# Reading a nanobody interface, one substitution at a time

The target is a helicase associated domain-containing protein from Streptomycetaceae, and the sequence used here may be a single domain of it. The binder is a nanobody (VHH) of 114 residues.

Target sequence: MAFRSAVSAPAAAGPEVSHAEKEQRNLATAAQFRAREGHLNVPRKHKETLALPDGTTVEVGLGLFITNSRSHCGDIPAARAARLTELGMRWA

Starting nanobody: QVQLQESGGGLVQAGGSLRLSCAASGSDISNALVGWYRQAPGKQREFVAISTKSETDYAGSVKGRFTISRDNAKNTVYLQMNSLEPEDTAVYYCNVIGRGGEYWGQGTQVTVSA

A model of the two together, with the target as the first chain:
């Protein structure tokens, strides 16, 4: 039996992340940012690192998420609007 | 200039109902983000209900008892409050966010007696 050394490759991407999972990740990073910084004045280009339950991490474009949510505040999902408002979102 | 005029508050016994109104002038609310917030004495202002153009959501403490709605023809936002409890006692504020900015009403008192 030949013994083989295993080289860690980056984990292959699993199935595409659903829209619901992307939304949950965005909101989780908003909560994480708020807890750390005390506000949601997120720079547009800011990316927030989120630890996943399996121990890996992803970068989330939180700045863009916040900016786009503000720009479309009358058209985003109501649950998103409610959660961001609870987190101290400045809508204007 | 945008103005919000709240009405419908008052004193009600536990288990009762009230309907709050928020009439907006100077801006069309049809595409606005609108909401209701409340502040009890000695507490921070808290979220109650929110409405986008097509969807609504609620704080957990009022879900199933309170309903936000809007009448775009009257440019008015409503909060129907059923099964009121003494813990719902607060000043209730209307909030409208649109392209022209963020606006708040001056508040209407709701008092729920045991």
């Amino acid at each position: 039996m030949a013994f083989r050394s295993a080289v860690s490759a980056p984990a292959a991407a699993g199935p595409e992340v659903s829209h619901a999972e992307k939304e949950q990740r965005n909101l989780a990073t908003a909560a994480q940012f708020r807890a750390r910084e005390g506000h949601l004045n997120v720079p547009r280009k800011h990316k927030e690192t989120l630890a996943l339950p399996d121990g890996t991490t992803v970068e989330v474009g939180l700045g863009l998420f916040i900016t786009n949510s503000r720009s479309h505040c009358g058209d985003i999902p109501a649950a998103r609007a409610a959660r961001l408002t609870e987190l101290g979102m400045r809508w204007a | 200039q945008v103005q919000l005029q709240e009405s419908g508050g008052g004193l009600v016994q536990a288990g009762g109902s009230l309907r709050l109104s928020c009439a907006a002038s100077g801006s069309d609310i049809s595409n606005a983000l609108v909401g209701w917030y409340r502040q009890a004495p000695g507490k921070q202002r808290e979220f109650v209900a929110i409405s986008t153009k097509s969807e609504t959501d609620y704080a957990g403490s009022v879900k199933g008892r309170f309903t936000i709605s809007r009448d775009n023809a009257k440019n008015t936002v409503y909060l129907q409050m059923n099964s009121l409890e003494p813990e719902d006692t607060a000043v209730y504020y209307c909030n409208v966010i649109g392209r022209g900015g963020e606006y708040w009403g001056q508040g209407t008192q709701v008092t729920v007696s045991a």

Residues are numbered sequentially along each chain, not by an antibody scheme. Every structure and every effect on binding described here is computed, a presumably reasonable guess that has not been measured.

The starting design sits against an alanine-rich helical stretch of the target and the loops nearby. In CDR2, Ile50 lies against target Ala81 and Ala82, Thr52 against Ala78, and Asp57 against Ala78 and Ala79. Binder Glu55 hydrogen bonds to the backbone of target Ala78, while Lys53 makes a backbone-to-backbone hydrogen bond with target Gly74 and a salt bridge with Asp75.

From the framework, Tyr37 meets target Thr85, and Phe47 meets Ala82 and Glu86. Leu33 of CDR1 contacts target Cys73, Ala81 and Trp91, and Ile97 of CDR3 also rests on that tryptophan. Each mutant is made from the running best, initially this design, and compared with it.

## 1. T52S

T52S in CDR2 is predicted to weaken binding. The original threonine rests against target Ala78, and with serine the complex cannot be modelled reliably. Serine keeps the hydroxyl but lacks the methyl group, so threonine's branched shape may matter for the fit. The starting design remains the running best.

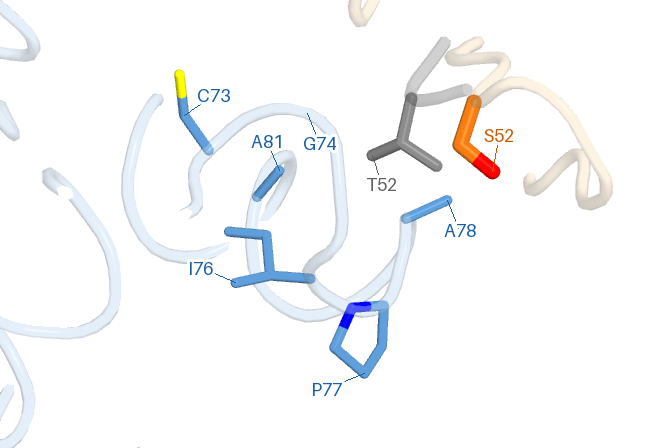
T52S beside target Gly74, Ile76, Ala78 and Ala81, with the old side chain in gray, the new one in orange and target residues in blue. The close-ups each come from a single predicted structure, whose polar contacts are dashed; the text counts only contacts that most of the models share.

## 2. I50G

With I50G, predicted binding is much weaker. This CDR2 isoleucine covers target Ala81 and Ala82, and the glycine mutant has no trustworthy pose. Alanines offer only small methyl groups, so the binder probably has to supply the nonpolar bulk that fills the space between the proteins. Ile50 stays.

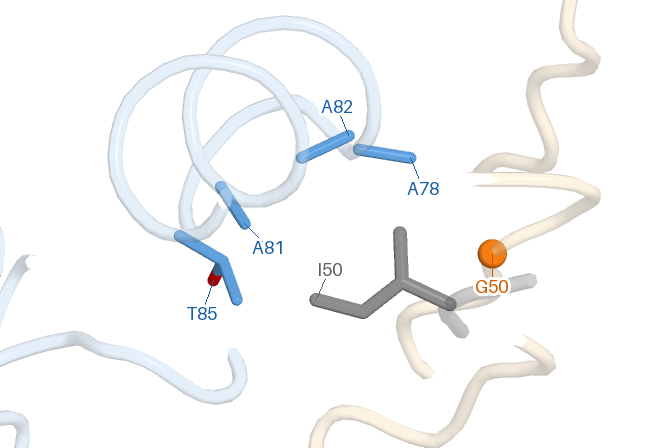
I50G with target Ala78, Ala81, Ala82 and Thr85.

## 3. E55F

E55F is expected to reduce affinity sharply. The CDR2 glutamate hydrogen bonds to the backbone of target Ala78, which a phenylalanine side chain cannot do. The mutant's placement is too uncertain to read new contacts from, but losing this polar anchor is a plausible cause. The substitution is dropped.

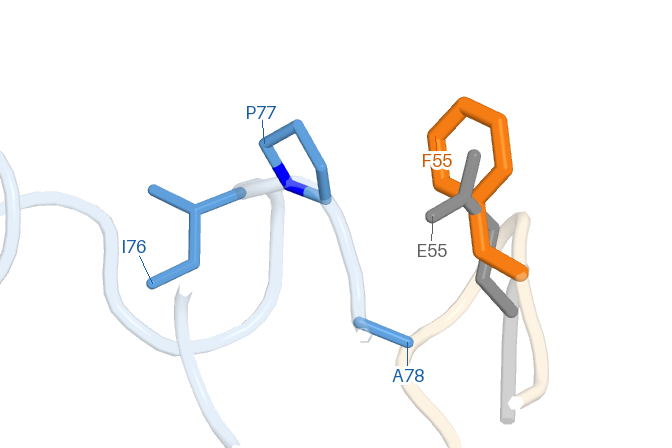
E55F near target Ile76, Pro77 and Ala78.

## 4. T56R

T56R leaves predicted binding about the same. Threonine at this CDR2 position only grazes target Ala78, and so does arginine. The added length and positive charge seem to find no partner, and the running best keeps its threonine.

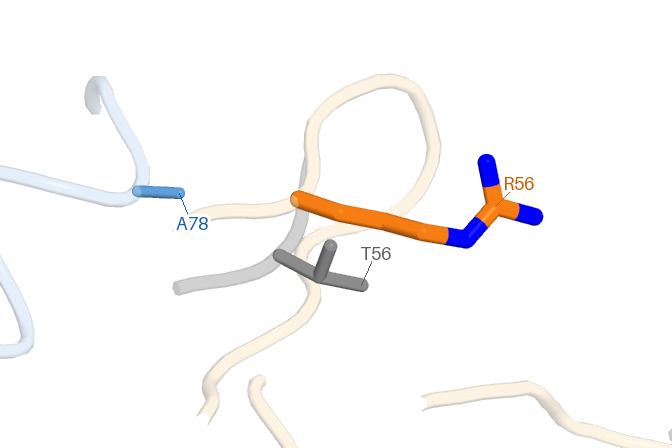
T56R next to target Ala78.

## 5. T56N

T56N also ranks about level with the running best. Asparagine offers an amide in place of threonine's hydroxyl and methyl, yet makes the same marginal contact with target Ala78. Exchanging one small polar group for another appears to matter little here, and the change is not kept.

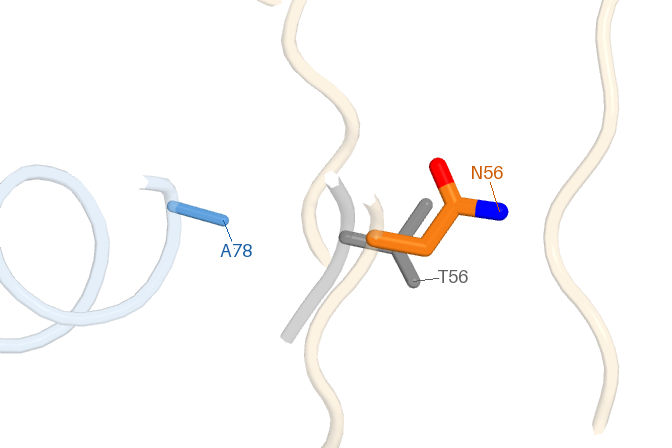
T56N alongside target Ala78.

## 6. G101R

G101R in CDR3 is predicted to strengthen binding greatly. Like the glycine before it, the arginine merely brushes target Ala92, so its own contacts do not explain the gain.

The differences lie elsewhere. Binder Phe47 now reaches target Thr85, Thr52 reaches Gly74, and Lys53 lies against Asp75, while Leu33 loses Ala81. Replacing a flexible glycine may restrain CDR3 and subtly reseat the nanobody, though that is an inference. This mutant becomes the running best.

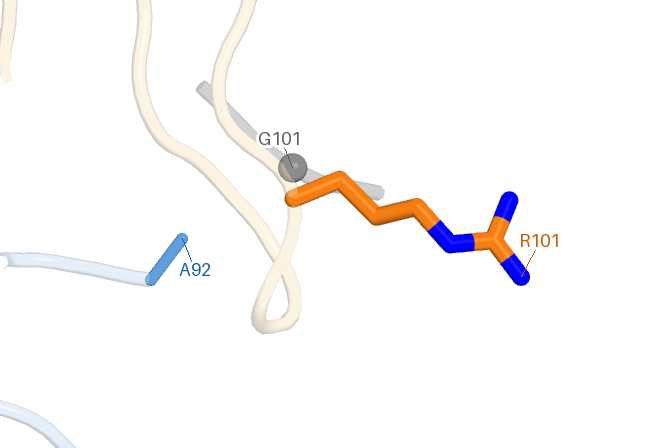
G101R near target Ala92.

## 7. D57E

D57E makes no appreciable difference to predicted affinity. In the running best, Asp57 of CDR2 lies against target Ala78, Ala79 and Ala82, and glutamate meets the same residues. The site seems to accommodate an extra methylene when the carboxylate is preserved. With nothing gained, Asp57 stays.

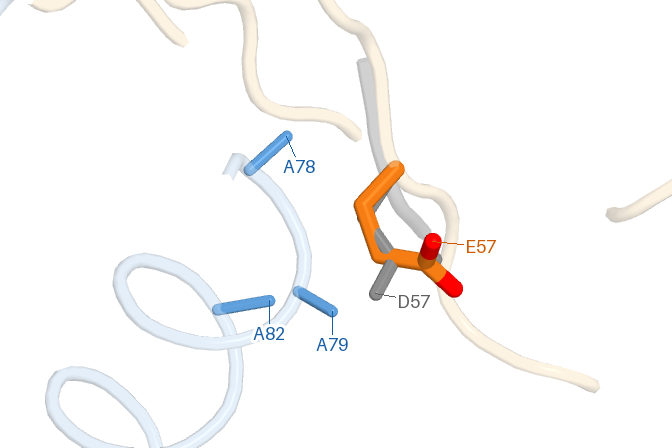
D57E with target Ala78, Ala79 and Ala82.

## 8. A32N

A32N in CDR1 ranks better. Both alanine and asparagine have only a glancing contact with target Gly74. Elsewhere, binder Ile97 gains contact with target Cys73, and Lys53 no longer rests against Asp75. The asparagine may influence how CDR1 and the neighbouring loops settle, but no direct interaction accounts for the result. A32N joins G101R in the running best.

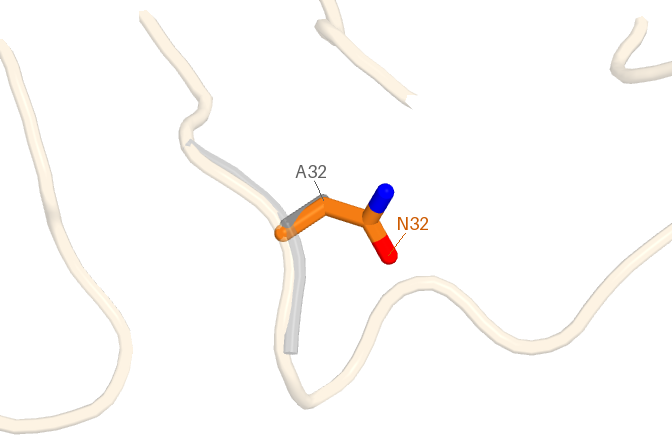
A32N, with no target residue close enough to be drawn.

## 9. V34M

Predicted binding is essentially unchanged by V34M. Neither valine nor methionine at this CDR1 position keeps a consistent contact with the target. This position usually points into a nanobody's core, where one hydrophobic residue can often stand in for another. Val34 is retained.

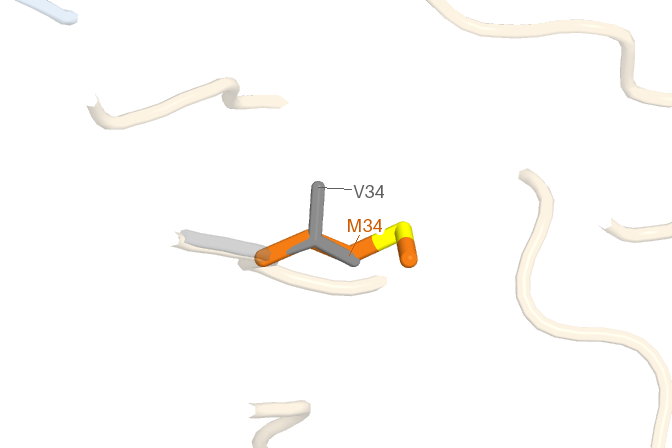
V34M, which has no target residue near enough to show.

## 10. D57Y

D57Y is expected to reduce affinity substantially. Tyrosine still touches target Ala78, Ala79 and Ala82, but the surrounding contacts change. Binder Phe47 loses target Thr85 and Glu86, and Glu55 no longer lies against Ala78. In exchange, Leu33 gains Ala81 and Ile50 gains Ala78.

A large ring in place of a compact carboxylate may tip the framework away from the helix, showing how a residue can keep its partners while disturbing its neighbours. The mutant is discarded.

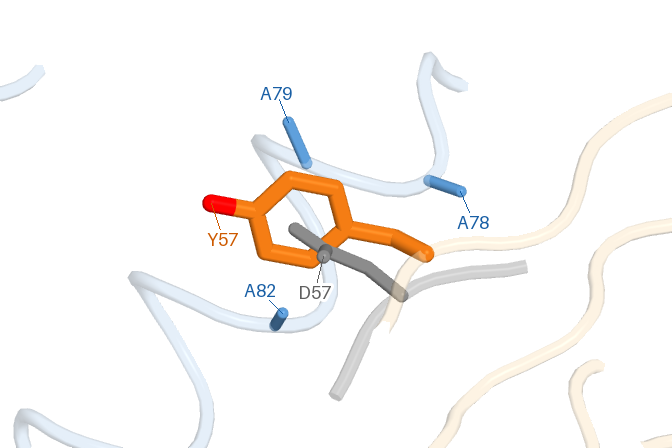
D57Y against target Ala78, Ala79 and Ala82.

## 11. D57F

D57F ranks far worse than the running best. Phenylalanine meets the same target alanines as aspartate, and again binder Phe47 loses Thr85 and Glu86 while Leu33 picks up Ala81. Since the pattern recurs without tyrosine's hydroxyl, the ring itself or the missing negative charge is the likelier problem. Asp57 remains.

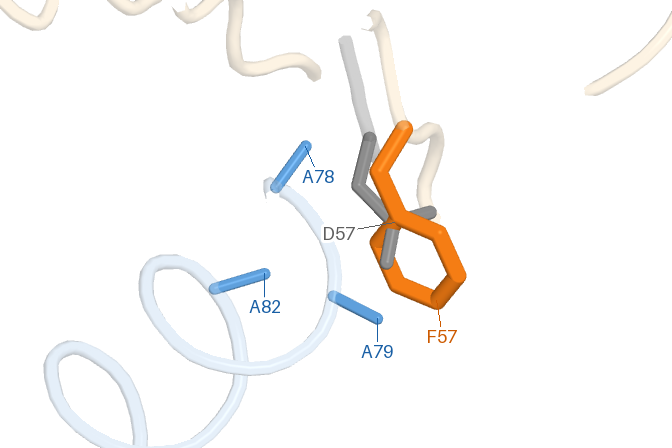
D57F against target Ala78, Ala79 and Ala82.

## 12. T56Y

T56Y is expected to enhance affinity. Tyrosine only skims target Ala78, as threonine does, so the contacts offer no explanation. Given that arginine and asparagine make no difference here, the aromatic ring may help by supporting the shape of CDR2. The running best now carries A32N+T56Y+G101R.

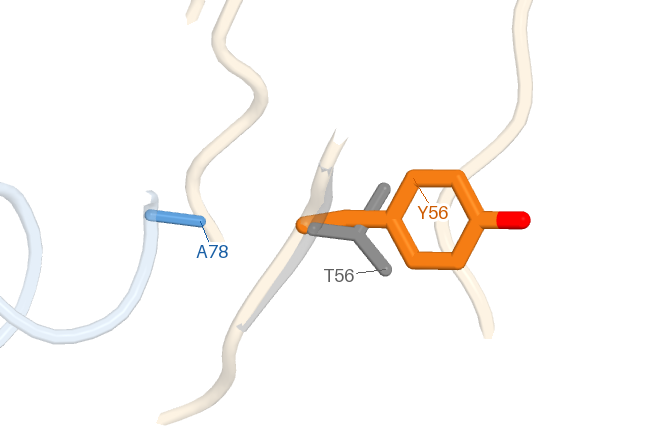
T56Y beside target Ala78.

## 13. D57L

With D57L, predicted binding is far weaker. Leucine keeps aspartate's contact with target Ala79 but loses Ala78 and Ala82, and the nanobody shifts. Binder Leu33 leaves target Cys73 and Trp91, and Phe47 leaves Thr85. New hydrogen bonds, from the Phe47 backbone to target Glu86 and from binder Glu102 to the Trp91 backbone, do not compensate.

Leucine is close to aspartate in shape, so bulk alone cannot explain this position. Only glutamate is tolerated among the replacements, which points to the carboxylate, perhaps because negative charge suits the amino-terminal end of a helix. Asp57 is kept.

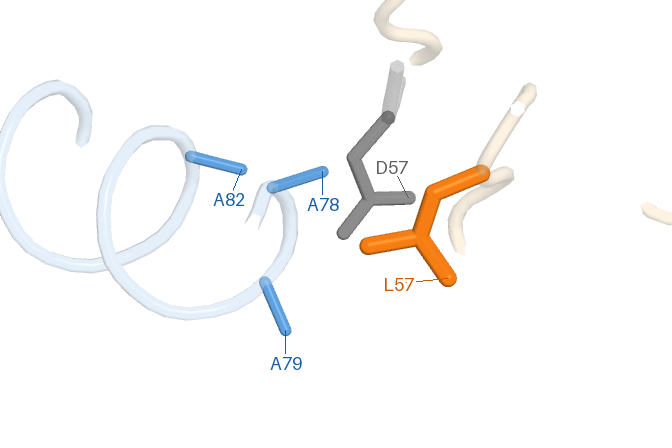
D57L with target Ala78, Ala79 and Ala82.

## 14. T52Y

T52Y is predicted to weaken binding severely. Thr52 is by now nestled among target Gly74, Ile76 and Ala78, and with tyrosine no dependable binding mode emerges. The ring probably cannot fit where this target loop meets the helix. Because the smaller serine also ranks worse, the site appears to select for threonine's size and shape, and Thr52 stays.

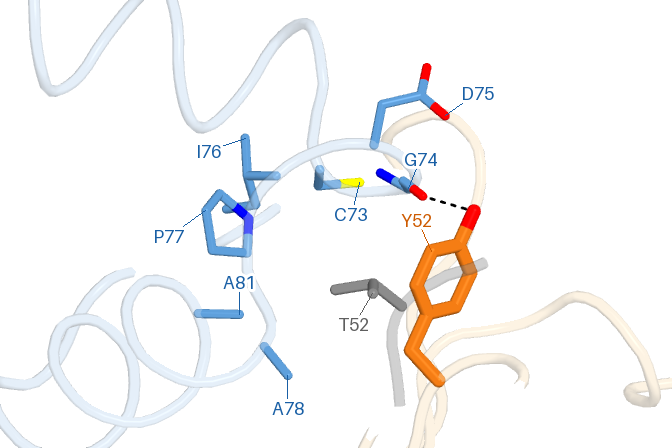
T52Y beside the target stretch from Cys73 to Ala78, along with Ala81.

## 15. L33V

L33V in CDR1 ranks much worse. Leucine bridges target Cys73 and Trp91, whereas the shorter valine makes only faint contact with Cys73 and Gly74. The pose moves: binder Lys53 loses its backbone hydrogen bond to target Gly74, Thr52 loses Ile76, and Phe47 loses Thr85.

Binder Ile50 gains target Ala78, and the hydrogen bonds of Phe47 and Glu102 seen with D57L reappear. Valine seems too short to hold the original arrangement, and it is not carried forward.

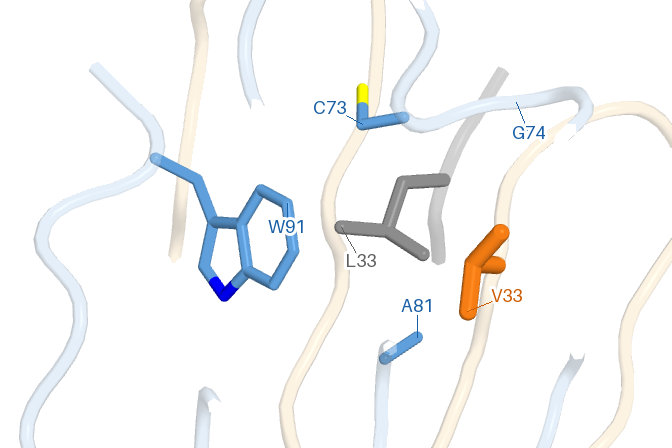
L33V with target Cys73, Gly74, Ala81 and Trp91.

## 16. E55L

E55L is expected to reduce affinity markedly. In the running best, glutamate both lies against target Ala78 and hydrogen bonds to its backbone, while leucine hardly reaches it. Backbone NH groups at the start of a helix often lack partners, and a carboxylate can satisfy them. That would explain why both leucine and phenylalanine fare badly here. Glu55 is retained.

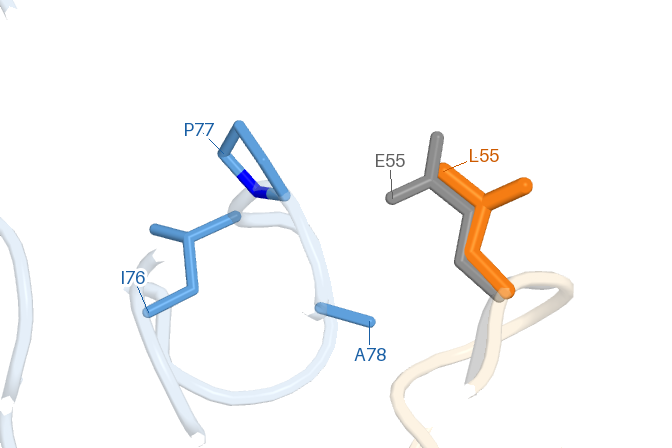
E55L near target Ile76, Pro77 and Ala78.

## 17. L33F

Predicted binding is much weaker with L33F. Phenylalanine gives up leucine's contacts with target Cys73 and Trp91 and settles against Gly74, Ile76 and Ala81 as the nanobody moves. Binder Phe47 loses target Thr85, Ile50 loses Ala81, and Thr52 loses Ile76.

The shifted pose has attractive features: binder Arg99 forms a salt bridge with target Asp75 and a hydrogen bond to the Ser71 backbone, and the Phe47 backbone bonds to Glu86. These apparently cannot make up for the disrupted fit. With valine seemingly too small and phenylalanine too large, Leu33 stays.

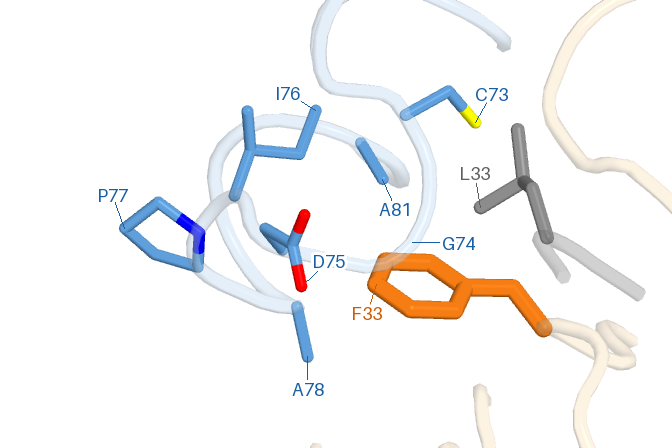
L33F beside target Cys73, Gly74, Ile76 and Ala81.

## 18. Y56R

Y56R is predicted to weaken binding. Both side chains make only slight contact with target Ala78, so the cause is not visible there. The result does agree with the earlier mutants: arginine is about equal to threonine, and tyrosine ranks above both. Tyr56 remains in the running best.

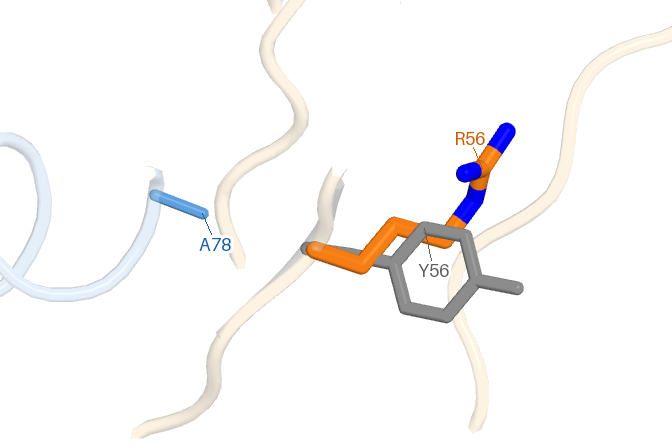
Y56R next to target Ala78.

## 19. I50F

I50F ranks far worse. Isoleucine fits against target Ala81 and Ala82, whereas the phenylalanine mutant cannot be placed on the target with confidence. Together with the glycine result, this suggests a space that needs filling but has no room for a rigid ring. Ile50 is kept.

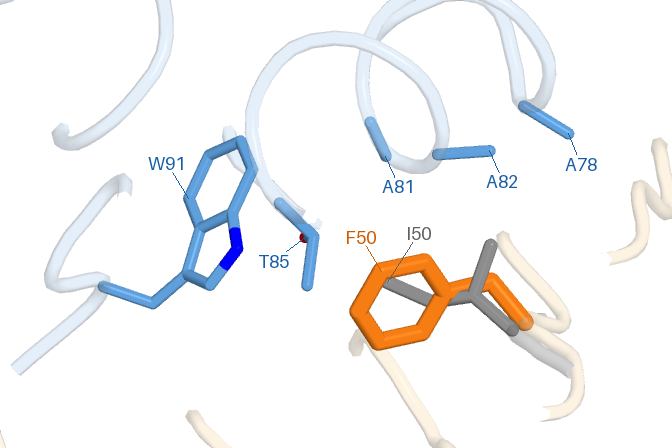
I50F with target Ala78, Ala81, Ala82, Thr85 and Trp91.

## The final design

The best design overall is A32N+T56Y+G101R. It ranks far better than the start, and its interface is predicted with confidence.

Final nanobody: QVQLQESGGGLVQAGGSLRLSCAASGSDISNNLVGWYRQAPGKQREFVAISTKSEYDYAGSVKGRFTISRDNAKNTVYLQMNSLEPEDTAVYYCNVIGRGREYWGQGTQVTVSA

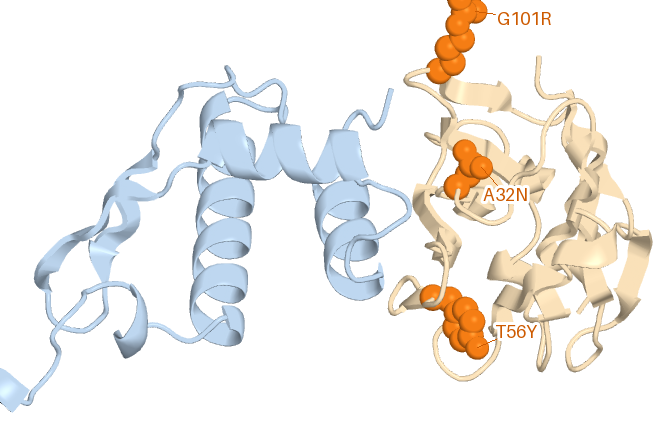
The whole final complex, with the target in pale blue, the binder in pale orange and the side chains that differ from the start as orange spheres.

## What this target wants from a binder

The predictions favor closely sized side chains in the middle of the interface. On the binder, that means leucine at 33 against target Cys73 and Trp91, isoleucine at 50 over Ala81 and Ala82, and threonine at 52 among Gly74, Ile76 and Ala78. Both smaller residues and aromatic ones rank worse at each of these positions.

Around target Ala78, they favor acidic residues: glutamate at binder position 55, and aspartate or glutamate at 57. Hydrophobic replacements are best avoided there, however inviting the alanine-rich surface looks.

Binder Tyr37 and Phe47 along the helix, Ile97 against target Cys73 and Trp91, and the Lys53 backbone bond to target Gly74 complete the interface, though none is tested by substitution. Changes that pull Phe47 away from target Thr85 accompany much weaker predicted binding, even when new hydrogen bonds form.

The predicted gains all come from the rim, with Asn32, Tyr56 and Arg101, which scarcely contact the target and probably act indirectly. For this target, the predictions favor preserving the central fit and the acidic anchors while varying the loop positions around them.